# Mutations in a nanobody against a GIY-YIG domain protein

The surface in question was a short helix and its adjoining loop, where two phenylalanines sat among arginines, glutamines and an asparagine, with a tryptophan nearby. It belonged to our target, a GIY-YIG catalytic domain-containing protein from Oxalobacteraceae, and the binder covering it was a nanobody of 125 residues. All the structures and effects that follow were predicted by a model, and none was verified by measurement.

The target sequence was: MKQANSRKAELKAAYKLSPPPAGVVVIRHIGSGRALIEASRNPEGLLNRHRFQLGFGQHRYAALQADWRRDGAAAFDCAVVETLEPSSDPAVDAEAELAALLARHLQGCARGAANSYL

The starting nanobody was: QVQLVESGGGSVQAGGSLRLSCAASGQTLSDLIVGWFRQAPGKEREGVAALLWSLGLTYYADSVKGRFTVSLDNAKNTVYLQMNSLKPEDTALYYCAAKGLEMLAEAGLVAWQYWGQGTQVTVSA

Backbone model:
């Protein structure tokens, strides 16, 4: 019993080291609605990278960094908004599926638009 | 509670290299967010590089990207800044700093909880 539970914990630890499902992340300025929307094969990792860069004060998207510095991290909603279900079908093109998912989330927040940080 | 001590500063000609060290006591640097900052005369203190060891994240200011490398030696509880291809513009007082993981997203110098005394780097043309 104890050895079976320890092995389950070891398998859970190994699984946590595996990449999570691909998905779309959003960083949204709550007061303005302006957002950064991006796709990633590791969406939680991408959010942590953004938080890390924004906390350091030199994020590549200057408007996002300026709003973040002015209003603080609590003024933003940072989330993985959708993930792809893993597929066993070898005909499924995971990159195309992720691009399509991103395209749907970019409707209403297009690159270059005033409500986008891209 | 955490003490940070920088070393390795000095004078070097443009194109040269230096390696700064920041030895820590009180807490393990691999459990913290570690940053290198610099302040040139008449300028504000600016971030240069940062390391979040537990998540494998590094960050570099655009002005040093490709030339500087941050790393950590867990056994010595010491973070390093390897500075290559140094330019006169890199002349500054360099500081090691650290903050807890709870401050991950908090911007601004006030979020950095622990600071070293600084070590001078001077790059002559």
């Amino acid at each position: 019993m104890k050895q079976a539970n320890s092995r389950k914990a070891e398998l859970k630890a190994a699984y946590k080291l595996s990449p999570p499902p691909a998905g779309v992340v959003v960083i949204r300025h709550i007061g303005s609605g302006r957002a950064l929307i991006e796709a990633s094969r590791n969406p939680e990792g991408l959010l942590n990278r953004h938080r890390f860069q924004l906390g350091f004060g030199q994020h590549r998207y200057a408007a996002l960094q300026a709003d973040w510095r002015r209003d603080g991290a609590a003024a933003f909603d940072c989330a993985v908004v959708e993930t792809l279900e893993p597929s066993s079908d070898p005909a499924v093109d995971a990159e195309a599926e992720l691009a399509a998912l991103l395209a749907r989330h970019l409707q209403g927040c297009a690159r270059g638009a005033a409500n986008s940080y891209l | 509670q955490v003490q940070l001590v920088e070393s390795g500063g000095g004078s070097v000609q443009a194109g040269g290299s230096l390696r700064l060290s920041c030895a820590a006591s009180g807490q393990t640097l691999s459990d913290l967010i570690v940053g290198w900052f610099r302040q040139a005369p008449g300028k504000e203190r600016e971030g240069v590089a940062a390391l979040l060891w537990s998540l494998g994240l590094t960050y570099y200011a655009d002005s040093v990207k490709g030339r500087f490398t941050v790393s950590l030696d867990n056994a010595k509880n010491t973070v390093y800044l390897q500075m290559n291809s140094l330019k006169p513009e890199d002349t500054a007082l360099y500081y090691c700093a650290a903050k807890g993981l709870e401050m991950l997203a908090e911007a601004g110098l006030v979020a950095w909880q622990y600071w070293g005394q600084g070590t001078q780097v001077t790059v002559s043309a």

Numbering ran sequentially along each chain, without an antibody scheme. At the outset, target Phe52 met all three binding loops: Ile33 of CDR1, Ala50, Leu52, Leu57 and Tyr59 of CDR2, and Leu104 of CDR3. Target Phe56 lay against binder Phe37, Ala50, Tyr59 and Trp112. In each round a script mutated the running best, initially this nanobody.

Round 1. For p.Ile33Thr in CDR1, p.Thr58Asn in CDR2 and p.Gly108Arg in CDR3, the computed result was much weaker binding than with the starting design. Binder Ile33 had rested on target Phe52, while the other two residues only grazed the target. Threonine may have offered that ring too little nonpolar surface, but the variant could not be placed reliably, and no single mutation could be blamed.

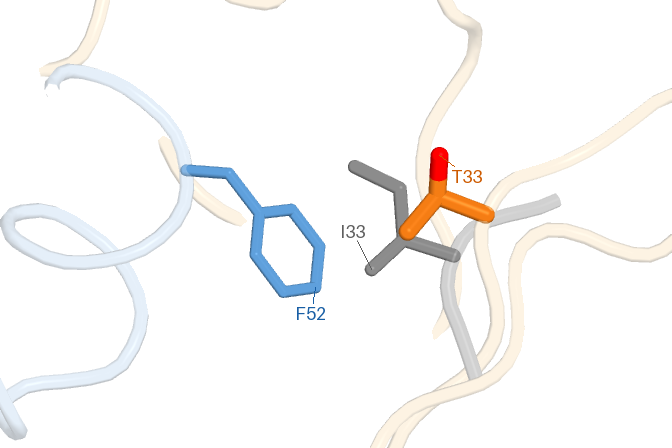
The mutation p.Ile33Thr is shown beside target Phe52, with the old side chain gray, the new one orange and the target residue blue. The close-ups each come from a single predicted structure, whose polar contacts are dashed; some don't hold up in repeat predictions, and the text doesn't count them.

Round 2. Next came p.Leu55Ser, p.Thr58Met and p.Tyr59Trp, all in CDR2, and the prediction was sharply reduced binding. Binder Tyr59 had touched target Phe52, Gln53, Phe56 and Gln58, and hydrogen-bonded to the backbone of the last. Tryptophan lost that bond and the Gln53 contact, while the short Ser55 scarcely reached target Asn48. The nanobody shifted, and its Gly47 lost a backbone hydrogen bond to target Gln58. Together these losses probably loosened the rim of the patch.

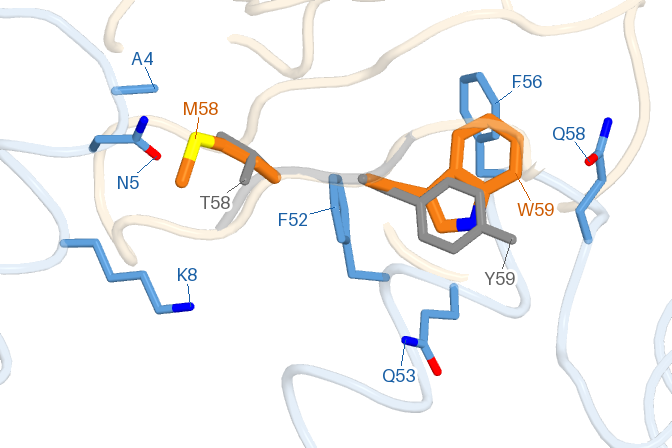
Here p.Tyr59Trp and p.Thr58Met appear with target residues including Phe52, Gln53, Phe56 and Gln58, the old binder laid onto the new pose.

Round 3. Incorporating p.Leu57Ile in CDR2 was predicted to reduce affinity greatly. The leucine had lain against target Arg49 and Phe52, and with isoleucine no dependable pose emerged. These side chains are isomers, but isoleucine branches closer to the backbone, so shape apparently mattered here beyond simple hydrophobicity.

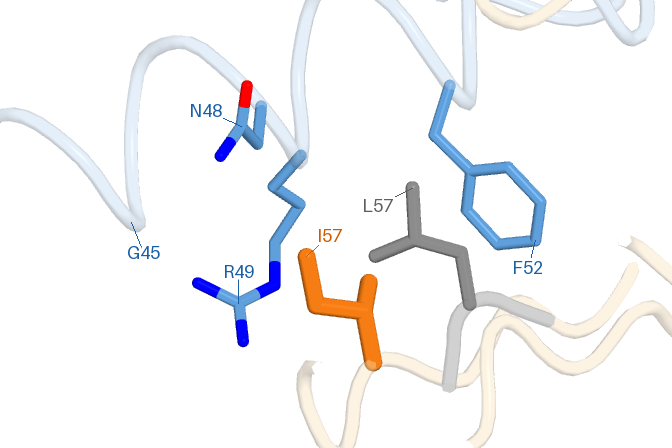
The mutation p.Leu57Ile is shown with target Gly45, Asn48, Arg49 and Phe52.

Round 4. The modelled complex bearing p.Ala50Phe and p.Leu51Ile in CDR2 was likely looser than that of the running best. Position 50 still touched both target phenylalanines, and position 51 stayed marginal. However, binder Phe37 and Trp112 came off target Phe56, and binder Gly47 lost its bond to target Gln58. New contacts, including a salt bridge from binder Asp31 to target Lys12, did not compensate. A ring in place of a methyl group may have crowded out its neighbours.

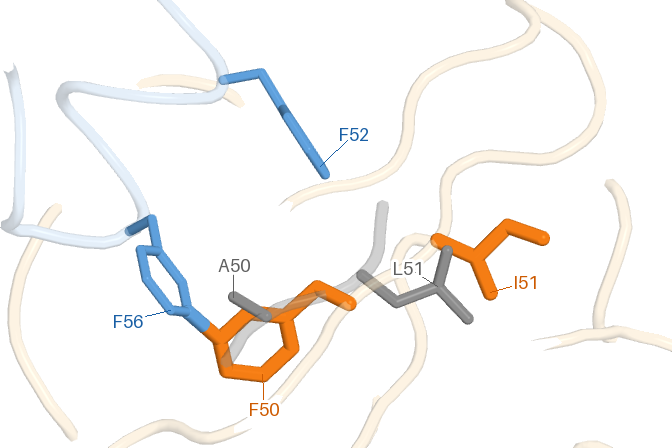
The mutations p.Ala50Phe and p.Leu51Ile appear beside target Phe52 and Phe56.

Round 5. As a variant of the running best, p.Leu104Ile in CDR3 was predicted to be a stronger binder. Both side chains touched target Arg51 and Phe52, so the local contacts did not explain the gain. Elsewhere, binder Trp53 settled against target Arg7, and binder Ser54 made a backbone hydrogen bond to it, perhaps through a subtle change in seating. This variant replaced the starting design as the running best.

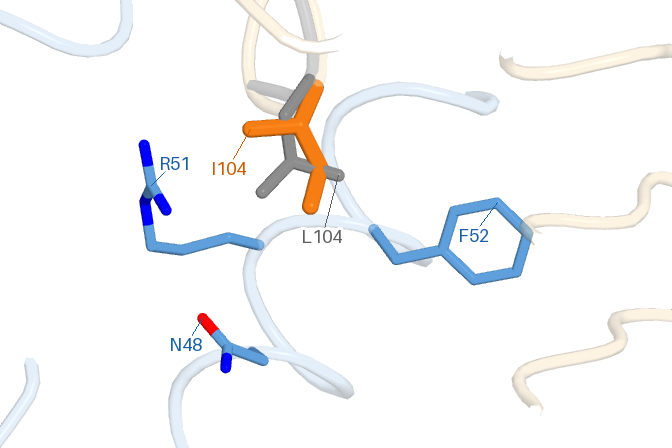
Here p.Leu104Ile is shown with target Asn48, Arg51 and Phe52, the old binder laid onto the new pose.

Round 6. The expected effect of p.Ser54Asp and p.Thr58Tyr in CDR2, with p.Ala105Ser in CDR3, was far weaker binding. Binder Asp54 formed a salt bridge with target Lys12, but the pose moved and both recent contacts with target Arg7 disappeared. Binder Ser105 kept alanine's backbone hydrogen bond to target Trp68 while losing its packing on target Arg51. The new charge pair evidently could not offset the rest.

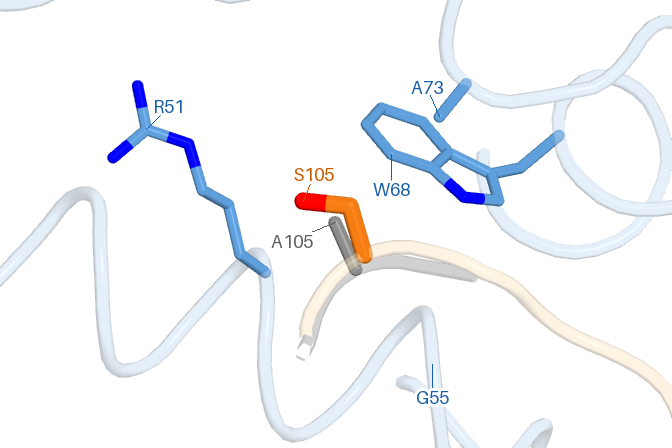
The mutation p.Ala105Ser appears with target Arg51, Gly55, Trp68 and Ala73, the old binder laid onto the new pose.

Round 7. For p.Leu51Ile, p.Leu55Asn and p.Tyr59Pro in CDR2, the computation gave weaker binding. Proline still met both target phenylalanines, but lost tyrosine's contacts with target Gln53 and Gln58. Binder Asn55 let go of target Asn48, and contacts with target Arg7 also went, as did that between binder Ile104 and target Arg51. Covering the aromatic centre alone seemed insufficient.

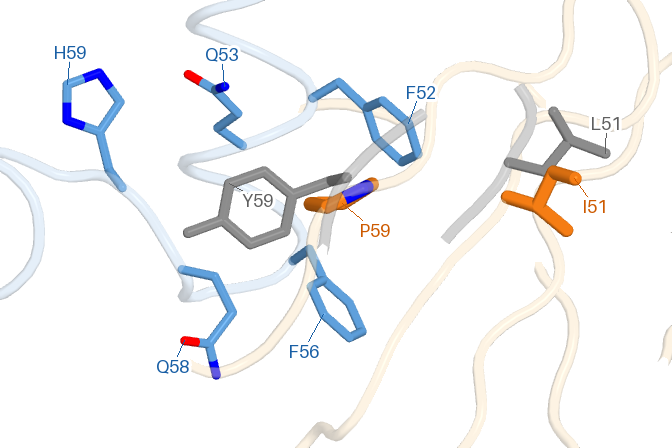
The mutations p.Tyr59Pro and p.Leu51Ile are shown with target Phe52, Gln53, Phe56, Gln58 and His59.

Round 8. Then came p.Leu55Tyr and p.Gly56Ser in CDR2, with p.Ile104Gln in CDR3, and the predicted call was reduced binding. All three made hydrogen bonds, to target Arg7, Lys8 and Asn48 respectively. Yet Gln104 no longer lay against target Arg51, and binder Trp53 and Ser54 left target Arg7. Polar groups must shed water to pair up, which may be why the added bonds did not repay the lost packing.

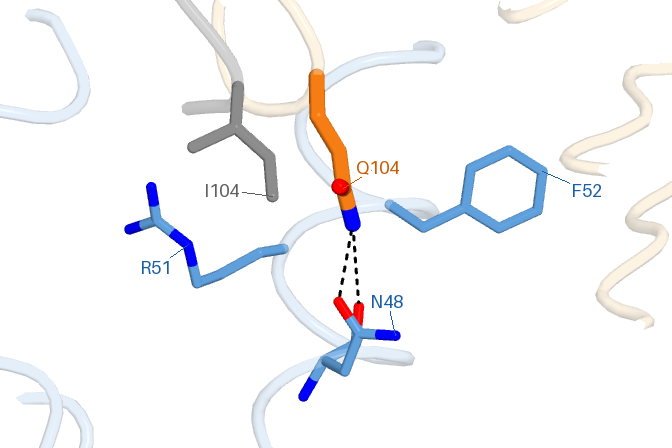
Here p.Ile104Gln appears beside target Asn48, Arg51 and Phe52.

Round 9. Incorporating p.Leu52Met in CDR2, with p.Ala105Gly and p.Ala107Leu in CDR3, boosted predicted affinity. Binder Met52 stayed on target Phe52, and Gly105 kept the backbone bond to target Trp68 while giving up target Arg51. Where Ala107 had touched only target Gly55, leucine also reached target Trp68 and Arg69, and binder Tyr60 gained a backbone hydrogen bond to target Gln58. That wider reach plausibly outweighed a few losses elsewhere, though no mutation was tested alone. All three entered the running best.

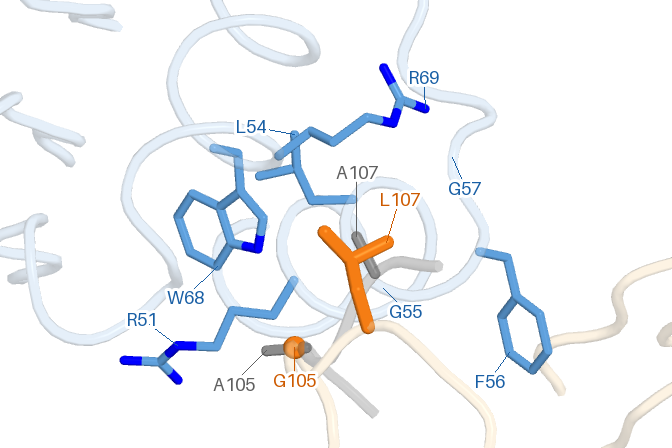
The mutations p.Ala107Leu and p.Ala105Gly are shown with target residues including Arg51, Gly55, Trp68 and Arg69.

Round 10. The complex bearing p.Trp53Phe in CDR2 was predicted to be about as tight as that of the running best. Tryptophan had leaned on target Lys2 and Arg7, with a backbone hydrogen bond to the latter, whereas phenylalanine merely brushed target Lys8 in a shifted pose. Those contacts therefore looked dispensable, although the running best kept its tryptophan.

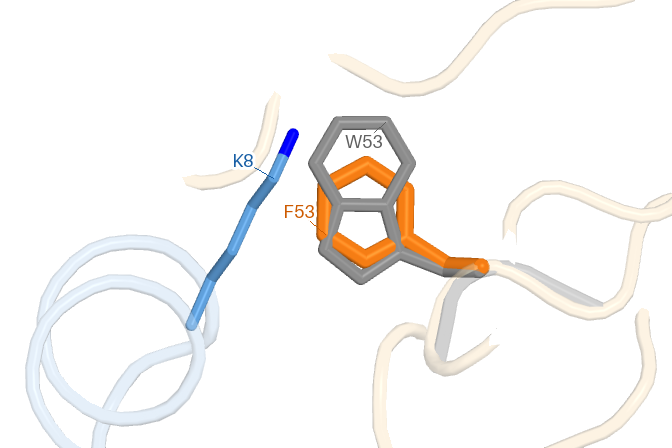
Here p.Trp53Phe appears with target Lys8, the old binder laid onto the new pose.

Round 11. The variant carrying p.Thr58Leu and p.Tyr59Glu in CDR2 was computed to be a stronger binder. Position 58 remained against target Ala4. Glutamate no longer packed on target Gln58, but it touched both target phenylalanines and hydrogen-bonded to target Gln53, its nonpolar stem and polar tip presumably suiting that boundary. Binder Asp62 gained a backbone bond to target Gln58, while binder Leu107 and Trp112 left target Trp68 and Phe56 respectively. The pair was carried forward, with the credit undivided.

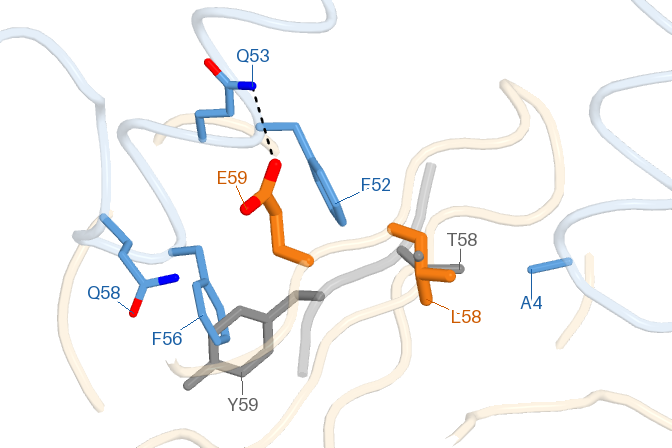
The mutations p.Tyr59Glu and p.Thr58Leu are shown with target Ala4, Phe52, Gln53, Phe56 and Gln58.

Round 12. The expected effect of p.Ile104Lys in CDR3 was much weaker binding. Isoleucine had nestled among target Asn48, Arg51 and Phe52, but lysine only skimmed Arg51. The binder's framework also lost contacts with target Met1 and Lys2. Removing branched, nonpolar packing and putting a positive charge near an arginine offered a plausible explanation.

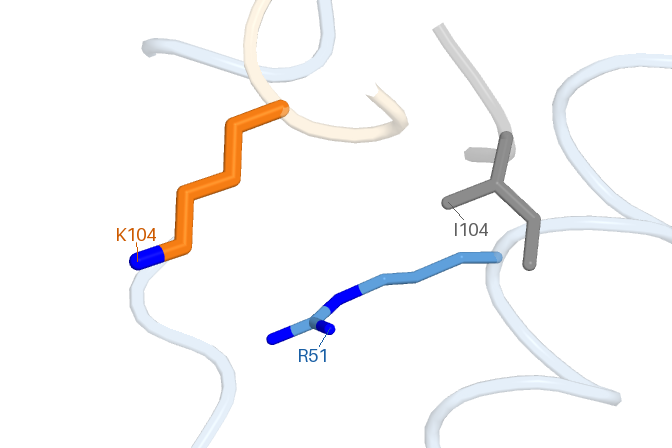
Here p.Ile104Lys appears with target Arg51, the old binder laid onto the new pose.

Round 13. For p.Leu58Asp in CDR2, with p.Gly105Ile and p.Glu106Leu in CDR3, computed binding was far weaker. Binder Asp58 traded packing on target Ala4 for a salt bridge to target Lys8. Ile105 added contacts with target Arg51, Trp68 and Ala73, and position 106 stayed peripheral. These local changes hardly explained the drop, but binder Tyr60 and Asp62 both lost their backbone bonds to target Gln58, which may have mattered more.

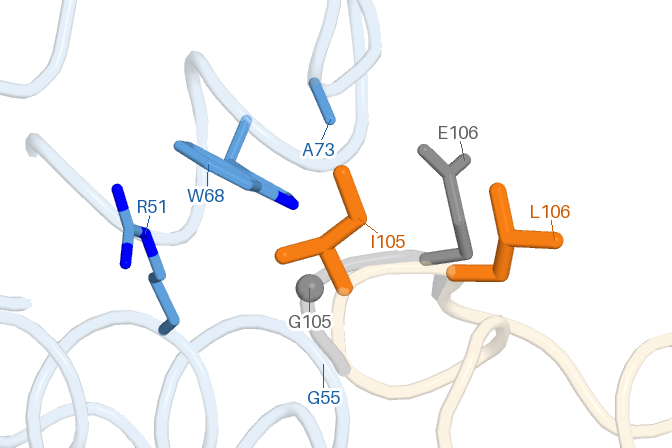
The mutations p.Gly105Ile and p.Glu106Leu are shown with target Arg51, Gly55, Trp68 and Ala73.

Round 14. This round brought p.Leu57Ala and p.Glu59Phe in CDR2, with p.Ile104Glu in CDR3, and the prediction was greatly reduced binding. All three original side chains had touched target Phe52, and between them they had also covered target Asn48, Arg49, Arg51, Gln53 and Phe56. The variant had no trustworthy pose, so damage to that core could only be inferred.

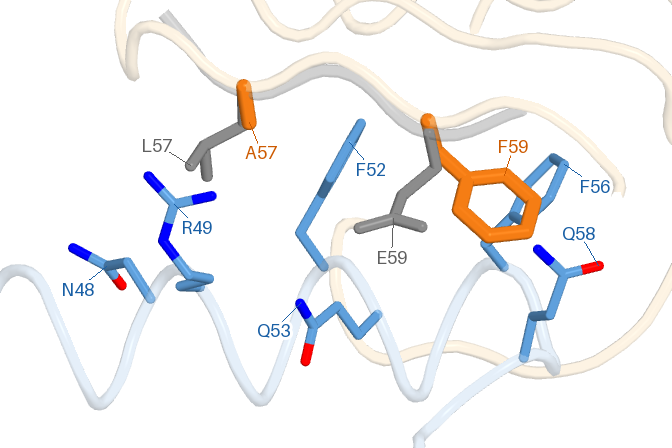
Here p.Glu59Phe and p.Leu57Ala appear with target residues including Arg49, Phe52, Gln53 and Phe56, the variant laid onto the earlier design's pose.

Round 15. Incorporating p.Val110Ser in CDR3 left predicted affinity essentially unaltered. Neither valine nor serine made lasting contact with the target, which probably explained the indifference, and the mutation was not kept.

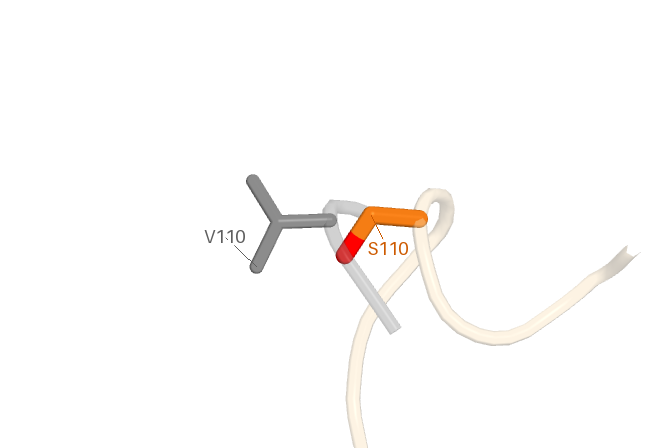
The mutation p.Val110Ser is shown with no target residue near enough to draw.

The best design overall was thus the one from round 11, predicted to bind far better than the start and modelled with a confident interface. It carried p.Leu52Met, p.Thr58Leu, p.Tyr59Glu, p.Leu104Ile, p.Ala105Gly and p.Ala107Leu.

Its sequence was: QVQLVESGGGSVQAGGSLRLSCAASGQTLSDLIVGWFRQAPGKEREGVAALMWSLGLLEYADSVKGRFTVSLDNAKNTVYLQMNSLKPEDTALYYCAAKGLEMIGELGLVAWQYWGQGTQVTVSA

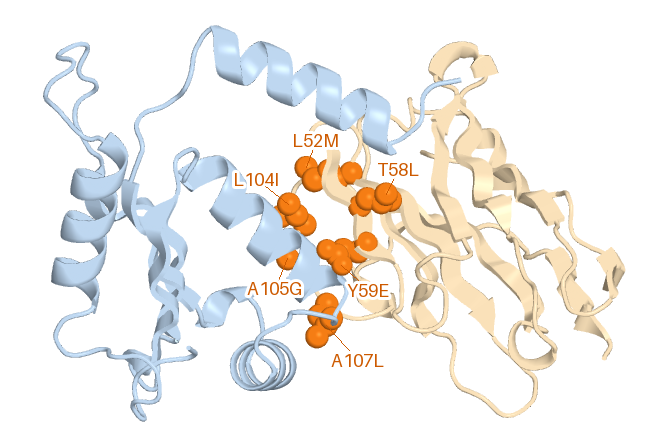
The whole final complex is shown with the target pale blue, the binder pale orange and the side chains that differ from the start as orange spheres.

So what did this target want? The predictions favored closely fitted, nonpolar packing around target Phe52 and Phe56, supplied by binder Ala50, Met52, Leu57 and Ile104. Single mutations gave the clearest evidence: leucine over isoleucine at 57, and isoleucine over leucine or lysine at 104. Grouped mutations more tentatively favored a side chain at 59 that could both pack and hydrogen-bond at the rim, as glutamate did, along with a small residue at 105 and leucines at 55, 58 and 107. Backbone hydrogen bonds to target Gln58 and Trp68 flanked this core, and the framework rested on the target's N-terminus.

The predictions argued against lysine at binder position 104 and, less certainly, against other polar residues there, bulk at 50 or 105, and a smaller polar residue at 33. They also repeatedly disfavored designs that gained salt bridges or hydrogen bonds while giving up core packing or the backbone bonds to target Gln58.